Biochemist: The target is cathepsin L.1 from Bilateria, and the binder is an antibody Fv made of a heavy chain (HC) and a light chain (LC).

Target sequence: MSIRNKYRFLVAILFFDFLFSDGQCRYNPGNIGAKCTGYVDVNQGDEDALKEAVATIGPVSVAIDAFSPSFQFYDSGVYDEPECSSTFLTHGVLAVGYGTENGQDYWLVKNSWGLGWGENGYIRMSRNKSNQCGIATKASYPLV

Starting antibody sequence: VH: EVKLQESGGGLVQPGGSLKLSCATSGFTFISYSMYWVRQTPEKRLEWVAYINGGGNYKYYPDTVKGRFTISRDNAKNTLYLQMSRLKSEDTAMYYCARLDGGISLDYWGQGTTVTVSS VL: DIVLTQSPSSLSASLGDTITITCHASQNIRKKISWYQQKPGNIPKLLIYKADFLETGVPSRFSGSGSGTGFTLTISSLQPEDIATYYCQQVKPPQVTFGGGTKLEIK

Structure prediction before any mutation:
Amino acid sequence: MSIRNKYRFLVAILFFDFLFSDGQCRYNPGNIGAKCTGYVDVNQGDEDALKEAVATIGPVSVAIDAFSPSFQFYDSGVYDEPECSSTFLTHGVLAVGYGTENGQDYWLVKNSWGLGWGENGYIRMSRNKSNQCGIATKASYPLV
Amino acid sequence: EVKLQESGGGLVQPGGSLKLSCATSGFTFISYSMYWVRQTPEKRLEWVAYINGGGNYKYYPDTVKGRFTISRDNAKNTLYLQMSRLKSEDTAMYYCARLDGGISLDYWGQGTTVTVSS
Amino acid sequence: DIVLTQSPSSLSASLGDTITITCHASQNIRKKISWYQQKPGNIPKLLIYKADFLETGVPSRFSGSGSGTGFTLTISSLQPEDIATYYCQQVKPPQVTFGGGTKLEIK
Repeated sequence: MSIRNKYRFLVAILFFDFLFSDGQCRYNPGNIGAKCTGYVDVNQGDEDALKEAVATIGPVSVAIDAFSPSFQFYDSGVYDEPECSSTFLTHGVLAVGYGTENGQDYWLVKNSWGLGWGENGYIRMSRNKSNQCGIATKASYPLV
Repeated sequence: EVKLQESGGGLVQPGGSLKLSCATSGFTFISYSMYWVRQTPEKRLEWVAYINGGGNYKYYPDTVKGRFTISRDNAKNTLYLQMSRLKSEDTAMYYCARLDGGISLDYWGQGTTVTVSS
Repeated sequence: DIVLTQSPSSLSASLGDTITITCHASQNIRKKISWYQQKPGNIPKLLIYKADFLETGVPSRFSGSGSGTGFTLTISSLQPEDIATYYCQQVKPPQVTFGGGTKLEIK
């Protein structure tokens, strides 16, 4: 695992990679030496619980339904896709923040499809719209 | 390392059929939409088919709609293009390509040549 | 359909020159344009996406600019390995269309 000066910024990205590797290695050199000892699951479908986790812990691993062409071709704005599933999840991403624009609540989500996709690699997804695309269905973060 | 490899091209008479394959490796195939793109003898690049990661959304330009069918086998990490009722204007190098960022085709295969001539 | 018009269709330049290639879209496409390099006998290779973002591994002498309907690819300090045909490309989902190409020769 490469170790760089911006490891705090990269912890969220490595969080994804860690979920797909064996039981965690360390939390890297410098001040990084803690092992992942487990995970905390956010209550299924509970967007208020997910908001609290993002606010207090930081980035949270989430799964979403990303099969719609509207997600694949997302460019900008608050994503609102009523046809996506809240239970059939196809893609893992990172919920890194939240906000409101023009009365529409959103999740700030970091995607893994490069800086050219969406808003510089991010998507703003509808929040508080009945767990749209399943963003709160299978959310978790590691215990460090 | 991302790898795409097309196969199944060849010489075909007008009205004939071919099935192209694109074997993929080095990435999570089901997470990506895929394209077939062709390059004509005049060096023009043209899209001919789109498929999403799940395989449940498929689109074609009018020039091939009804004649070409895109499909994918996510268990085999393979993309397909079934071509039917081929015409001389279908003569081209056929590439599979990965859609990245909803804007660009970041990885292309080496291509397979289809020649439609009598 | 969105038409991309590239200009010039061919270009001859000297080593070390700075050259520009333009691409005009028939409709506003914001910054949703990509640039590809196809060297003789090779497959197309992505250089630039979203008008001005450089793909990993592409030399910094390549740059892109523009928004709306007018876009430019600039190659500074032209090198022998830059001999290629260059294509612009846009997406109007699910359509992907390409410009006619610009063939670059070095003299």

Every structure and binding outcome discussed here is a computed estimate, and none has been tested in the laboratory. Residues are numbered sequentially along each chain. The first trial changes CDR-L1: is the predicted binding of the antibody to cathepsin L.1 lower or higher after LC Lys32→Asn?

Structural biologist: Lower, by a plain margin in the prediction, so the parent sequence keeps LC Lys32. There, the lysine lies against target Asp75, close to LC Arg30, which forms a salt bridge with the same aspartate. With asparagine, the model gives no reliable placement at the interface. The likely reason is charge: lysine is positive and suits an acidic neighbor, while asparagine is neutral and shorter.

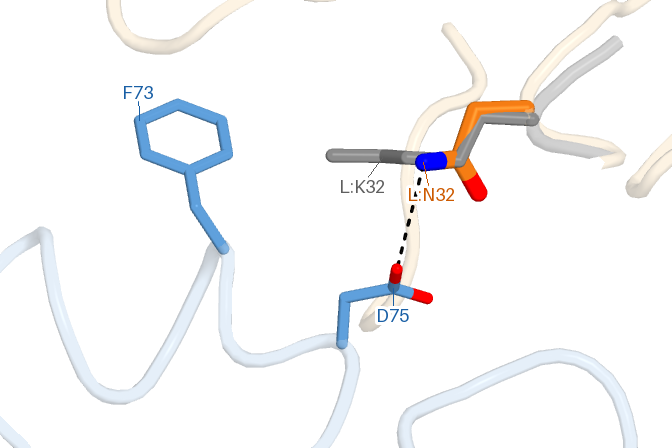
Close-up of LC Lys32→Asn, with the old side chain in gray, the new one in orange, and target residues Phe73 and Asp75 in blue. Only one of the repeated predictions is pictured each time, with dashes for its possible hydrogen bonds; only those that persist from model to model count as bonds in the text.

Biochemist: Next is CDR-L2. Does LC Glu55→Gln render the antibody less effective at binding the target, as far as the model can tell?

Structural biologist: No; the two are predicted to be about equally effective, and the parent sequence stays unchanged. Neither glutamate nor glutamine makes a lasting contact with the target at position 55. That probably explains why removing a negative charge here matters so little. Elsewhere, LC Lys50 gains a hydrogen bond to the backbone of target Gly116, but this brings no predicted improvement with it.

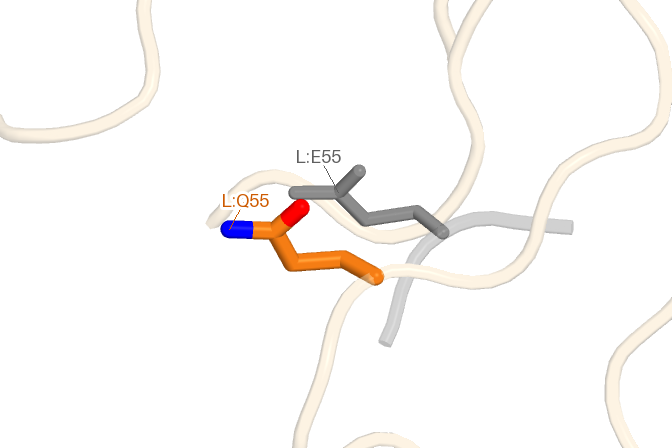
Close-up of LC Glu55→Gln, with no target residue close enough to be drawn.

Biochemist: Moving to CDR-H2: if the HC Tyr50→Phe variant were made, would it be expected to lose grip on the target?

Structural biologist: Yes, its grip is predicted to loosen, plainly though not drastically. HC Tyr50 remains in the parent sequence, where its ring lies against target Phe73. Phenylalanine keeps an aromatic ring and gives up only the hydroxyl group, yet the model no longer places the residue with confidence. The hydroxyl therefore seems to matter, although the contacts show only ring packing and don't reveal what it does.

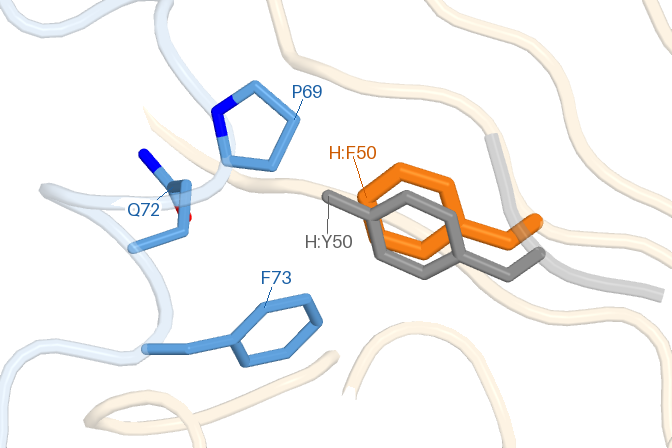
Close-up of HC Tyr50→Phe, with target residues Pro69, Gln72 and Phe73.

Biochemist: The next trial makes two substitutions in CDR-H1. Is predicted binding preserved, improved, or reduced following HC Tyr32→Trp/Ser33→Val?

Structural biologist: Reduced, so neither substitution is carried forward. In the parent sequence, HC Tyr32 stacks against target Trp113, and HC Ser33 hydrogen-bonds to target Gln72. Neither replacement has a dependable modelled position. Valine's side chain cannot form a hydrogen bond as serine's can, and tryptophan is bulkier than tyrosine, so either could contribute. Because they were changed together, the loss can't be assigned to one of them.

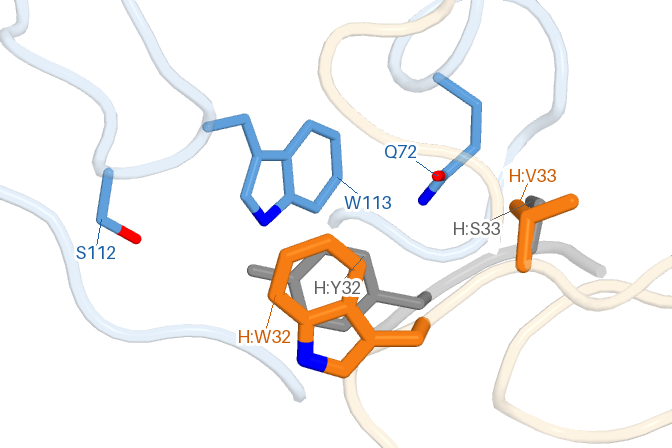
Close-up of HC Tyr32→Trp/Ser33→Val, with target residues Gln72, Ser112 and Trp113.

Biochemist: Back to HC position 50, this time with an aliphatic side chain. Is the predicted binding lower or higher after HC Tyr50→Ile?

Structural biologist: Lower, again by a plain margin, and the parent sequence retains the tyrosine. Isoleucine is greasy but has neither the ring nor the hydroxyl of HC Tyr50, and its contact with target Phe73 can't be modelled reliably. Phenylalanine failed to match tyrosine here too, so hydrophobic character alone appears insufficient at this position.

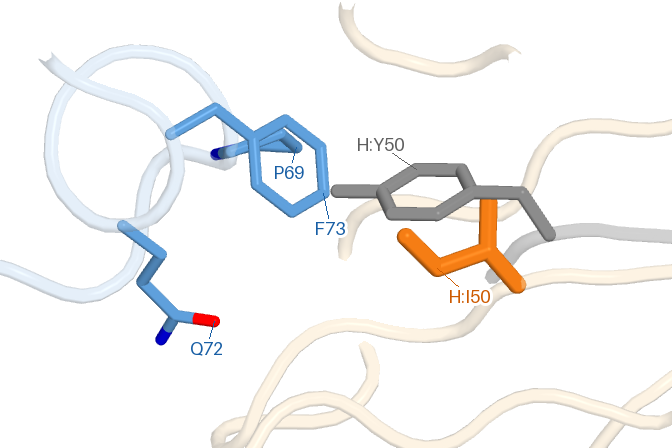
Close-up of HC Tyr50→Ile, with target residues Pro69, Gln72 and Phe73.

Biochemist: Another CDR-H2 tyrosine is at position 57. Does HC Tyr57→Phe render the antibody less effective, by prediction?

Structural biologist: Yes, less effective by a plain margin, so HC Tyr57 stays. In the parent sequence its ring sits on target Pro69. Phenylalanine could in principle offer a similar ring, but the model doesn't settle it there with confidence. Since the hydroxyl is the only group removed, its polarity is the likely missing ingredient, even though no hydrogen bond from it is listed in this parent sequence.

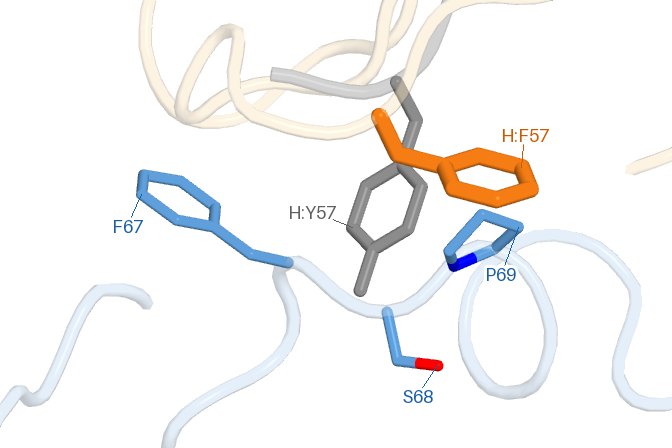
Close-up of HC Tyr57→Phe, with target residues Phe67, Ser68 and Pro69.

Biochemist: Now CDR-H3, where a large side chain replaces none at all. If the HC Gly101→Tyr variant were made, would it be expected to lose grip on the target?

Structural biologist: No, its predicted grip stays about the same, and the parent sequence keeps the glycine. HC Gly101 only grazes target Trp113, Gly116 and Trp117, and the tyrosine touches the same three just as lightly. The added ring probably finds no real surface to pack against. LC Lys50 again picks up a hydrogen bond to the backbone of target Gly116, again without a predicted benefit.

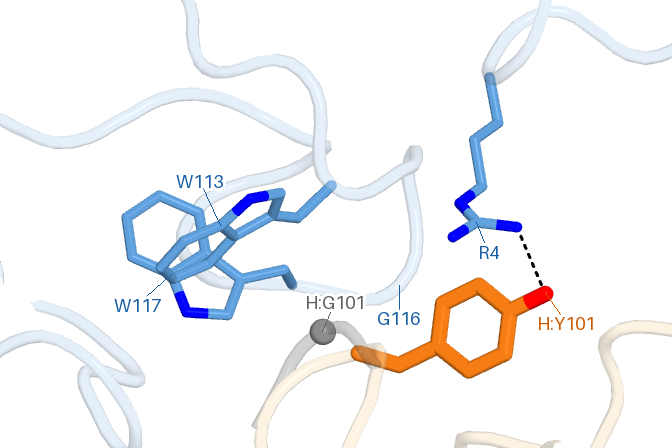
Close-up of HC Gly101→Tyr, with target residues Arg4, Trp113, Gly116 and Trp117.

Biochemist: The next trial pairs the neighboring CDR-H3 glycine with LC position 32. Is predicted binding preserved, improved, or reduced following HC Gly102→Gln/LC Lys32→Tyr?

Structural biologist: Reduced, and by a large margin, so both original residues remain. HC Gly102 lightly touches target Gln72, Phe73 and Trp117, while LC Lys32 rests against target Asp75. Neither new side chain gets a trustworthy position. Losing the lysine's positive charge beside Asp75 is a plausible contributor, in line with the asparagine result, but the pair doesn't show how much of the drop comes from glutamine.

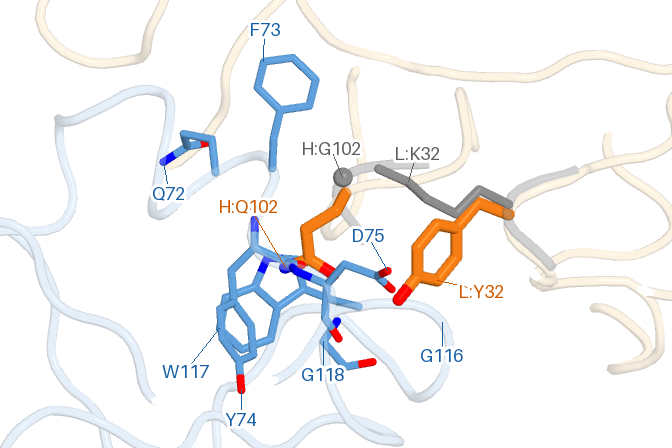
Close-up of HC Gly102→Gln/LC Lys32→Tyr, with the variant laid onto the earlier design's pose and target residues Gln72, Phe73, Tyr74, Asp75, Gly116, Trp117 and Gly118.

Biochemist: In CDR-H2, is the predicted binding lower or higher after HC Gly53→Pro?

Structural biologist: Higher, by a plain margin in the prediction, and the parent sequence now carries HC Pro53. The glycine made only slight contact with target Phe67. Proline packs against both Phe67 and the neighboring Gln72, so the extra nonpolar surface is the likely reason. LC Lys50 also gains its hydrogen bond to the backbone of target Gly116, but that same gain came with no predicted improvement in two earlier trials.

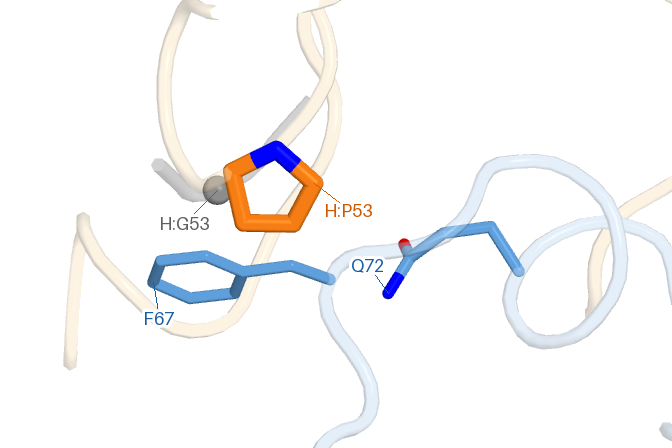
Close-up of HC Gly53→Pro, with target residues Phe67 and Gln72.

Biochemist: With HC Pro53 in place, attention turns to CDR-L3. Does LC Pro93→Leu render the antibody less effective at binding the target, by prediction?

Structural biologist: Yes, much less effective, so LC Pro93 is kept. The proline lies against target Phe73. Leucine is also nonpolar, yet the model can't place it confidently. Its larger, more flexible side chain may be hard to accommodate beside Phe73, though the contacts don't settle the point.

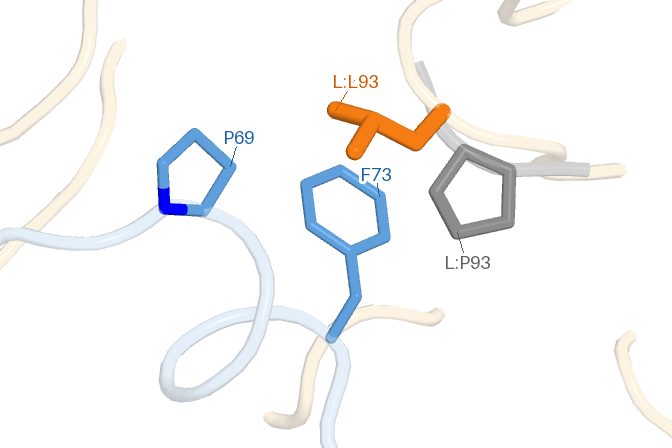
Close-up of LC Pro93→Leu, with target residues Pro69 and Phe73.

Biochemist: What about the CDR-L2 lysine that keeps coming up? If the LC Lys50→Leu variant were made, would it be expected to lose grip on the target?

Structural biologist: Yes, its predicted grip loosens greatly, and LC Lys50 stays. In the parent sequence this lysine hydrogen-bonds to the backbone of target Gly116 and Gly118 and also packs on Gly116. Leucine can fill space, but its side chain can't make hydrogen bonds, which probably accounts for much of the loss. The model finds no convincing position for it.

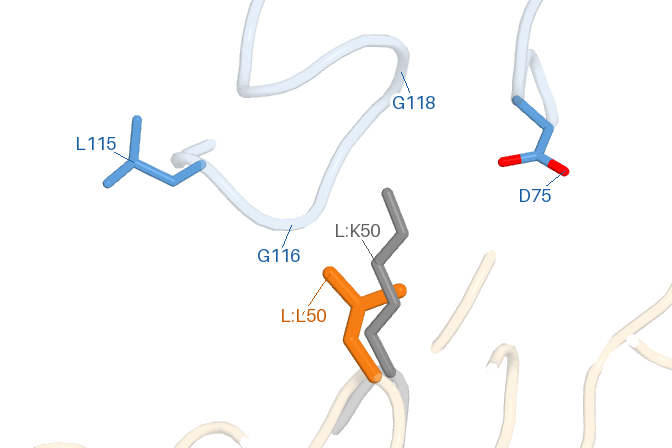
Close-up of LC Lys50→Leu, with the variant laid onto the earlier design's pose and target residues Asp75, Leu115, Gly116 and Gly118.

Biochemist: LC position 93 returns, now with the side chain removed. Is predicted binding preserved, improved, or reduced following LC Pro93→Gly?

Structural biologist: Improved, by a plain margin, so LC Gly93 joins HC Pro53 in the parent sequence. The direct contact actually shrinks: proline packed on target Phe73, while glycine only brushes it. Other contacts shift. HC Tyr59 now packs on target Pro69, LC Arg30 packs on Asp75, and LC Lys32 hydrogen-bonds to the backbone of Phe73. In exchange, HC Ile30 leaves Phe67 and LC Tyr49 leaves Gly116. A smaller residue at 93 may let the surroundings fit better, but that is only an inference.

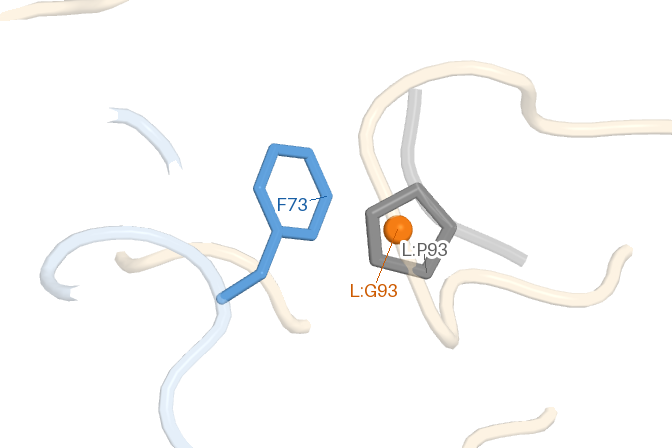
Close-up of LC Pro93→Gly, with target residue Phe73.

Biochemist: Two CDR-L3 positions change together next. Is the predicted binding lower or higher after LC Val91→Pro/Gly93→Asn?

Structural biologist: Lower, by a large margin, so LC Val91 and LC Gly93 both stay. The contacts don't explain the size of the drop. Both positions touch target Phe73 lightly before and after. LC Arg30 stops packing on target Asp75 but hydrogen-bonds to Ser76, and LC Lys32 loses its hydrogen bond to the Phe73 backbone. There are even gains on the heavy chain: HC Ile30 packs on Phe67, and HC Asp100 forms a salt bridge with target Arg4. Nothing here separates the effect of proline from that of asparagine.

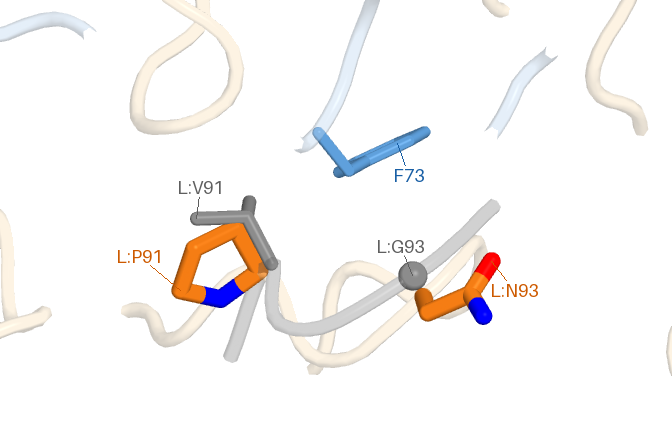
Close-up of LC Val91→Pro/Gly93→Asn, with target residue Phe73.

Biochemist: The following trial joins CDR-H3 to CDR-L3. Does HC Leu99→Tyr/LC Gly93→Asp render the antibody less effective, by prediction?

Structural biologist: No, more effective by a plain margin, and both substitutions enter the parent sequence. HC Leu99 packed on target Phe73, and HC Tyr99 does too, now as one aromatic ring against another, which may help. LC Asp93 touches Phe73 as lightly as the glycine did. HC Tyr35 also comes to pack on Phe73, and HC Ile30 on Phe67. The hydrogen bonds from HC Ser33 to Gln72 and from LC Lys32 to the Phe73 backbone disappear. The two substitutions weren't separated, so neither can claim the gain.

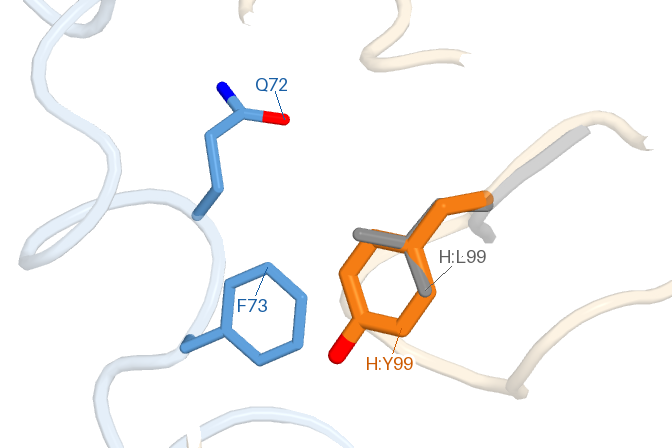
Close-up of HC Leu99→Tyr, with the old binder laid onto the new pose and target residues Gln72 and Phe73.

Biochemist: That was the last trial. Which sequence comes out on top, and how does it differ from the start?

Structural biologist: The best prediction belongs to the parent sequence as it now stands, with HC Gly53→Pro, HC Leu99→Tyr and LC Pro93→Asp relative to the start. It is predicted to bind far better than the starting antibody, and its interface is modelled with confidence. Whether it really binds is unknown.

Final antibody sequence: VH: EVKLQESGGGLVQPGGSLKLSCATSGFTFISYSMYWVRQTPEKRLEWVAYINPGGNYKYYPDTVKGRFTISRDNAKNTLYLQMSRLKSEDTAMYYCARYDGGISLDYWGQGTTVTVSS VL: DIVLTQSPSSLSASLGDTITITCHASQNIRKKISWYQQKPGNIPKLLIYKADFLETGVPSRFSGSGSGTGFTLTISSLQPEDIATYYCQQVKDPQVTFGGGTKLEIK

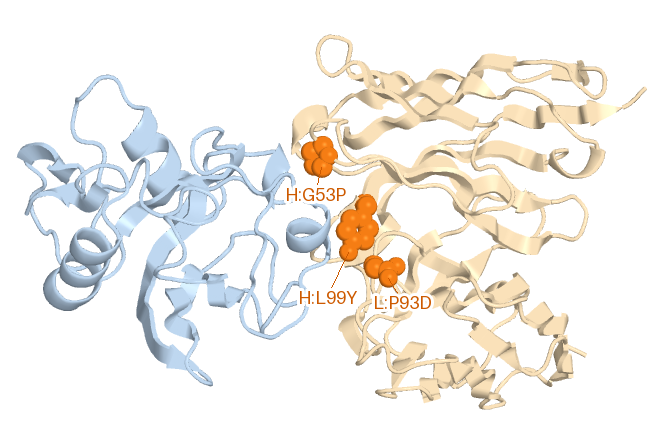
The whole final complex, with the target in pale blue, the binder in pale orange, and the side chains that differ from the start as orange spheres.

Biochemist: What, then, does this target want from a binder?

Structural biologist: On the heavy chain, the predictions favor aromatic side chains that also carry a hydroxyl, set against target Pro69 and Phe73. HC Tyr50 packs on both residues in the final model. HC Tyr57 packs on Pro69 and hydrogen-bonds to target Glu83, which suggests a use for its hydroxyl. Phenylalanine was predicted to be worse at either position, as was isoleucine at 50. HC Pro53 adds nonpolar surface against Phe67 and Gln72. Tyrosine at HC 99 looks favorable against Phe73, but it was tried only alongside LC Asp93.

Biochemist: And the light chain?

Structural biologist: There the predictions favor positive charge and hydrogen bonding. LC Arg30 forms a salt bridge with target Asp75, though it was never varied. LC Lys32 lies beside the same aspartate; asparagine was predicted to be worse, and tyrosine came with a large loss in a paired trial. LC Lys50 should keep its hydrogen bonds to the backbone of Gly116 and Gly118, so a greasy replacement is best avoided.

Biochemist: Which positions call for more caution?

Structural biologist: LC position 93 does. Leucine was predicted to be much worse and glycine better, while asparagine and aspartate were tested only with other changes, so no simple rule covers all four. HC Tyr32 and Ser33 are best not replaced together by tryptophan and valine, but their separate roles are unresolved, and the Ser33 hydrogen bond is absent from the final model. Finally, extra bulk or changed charge where contact is slight or missing, as at HC 101 and LC 55, is predicted to gain nothing.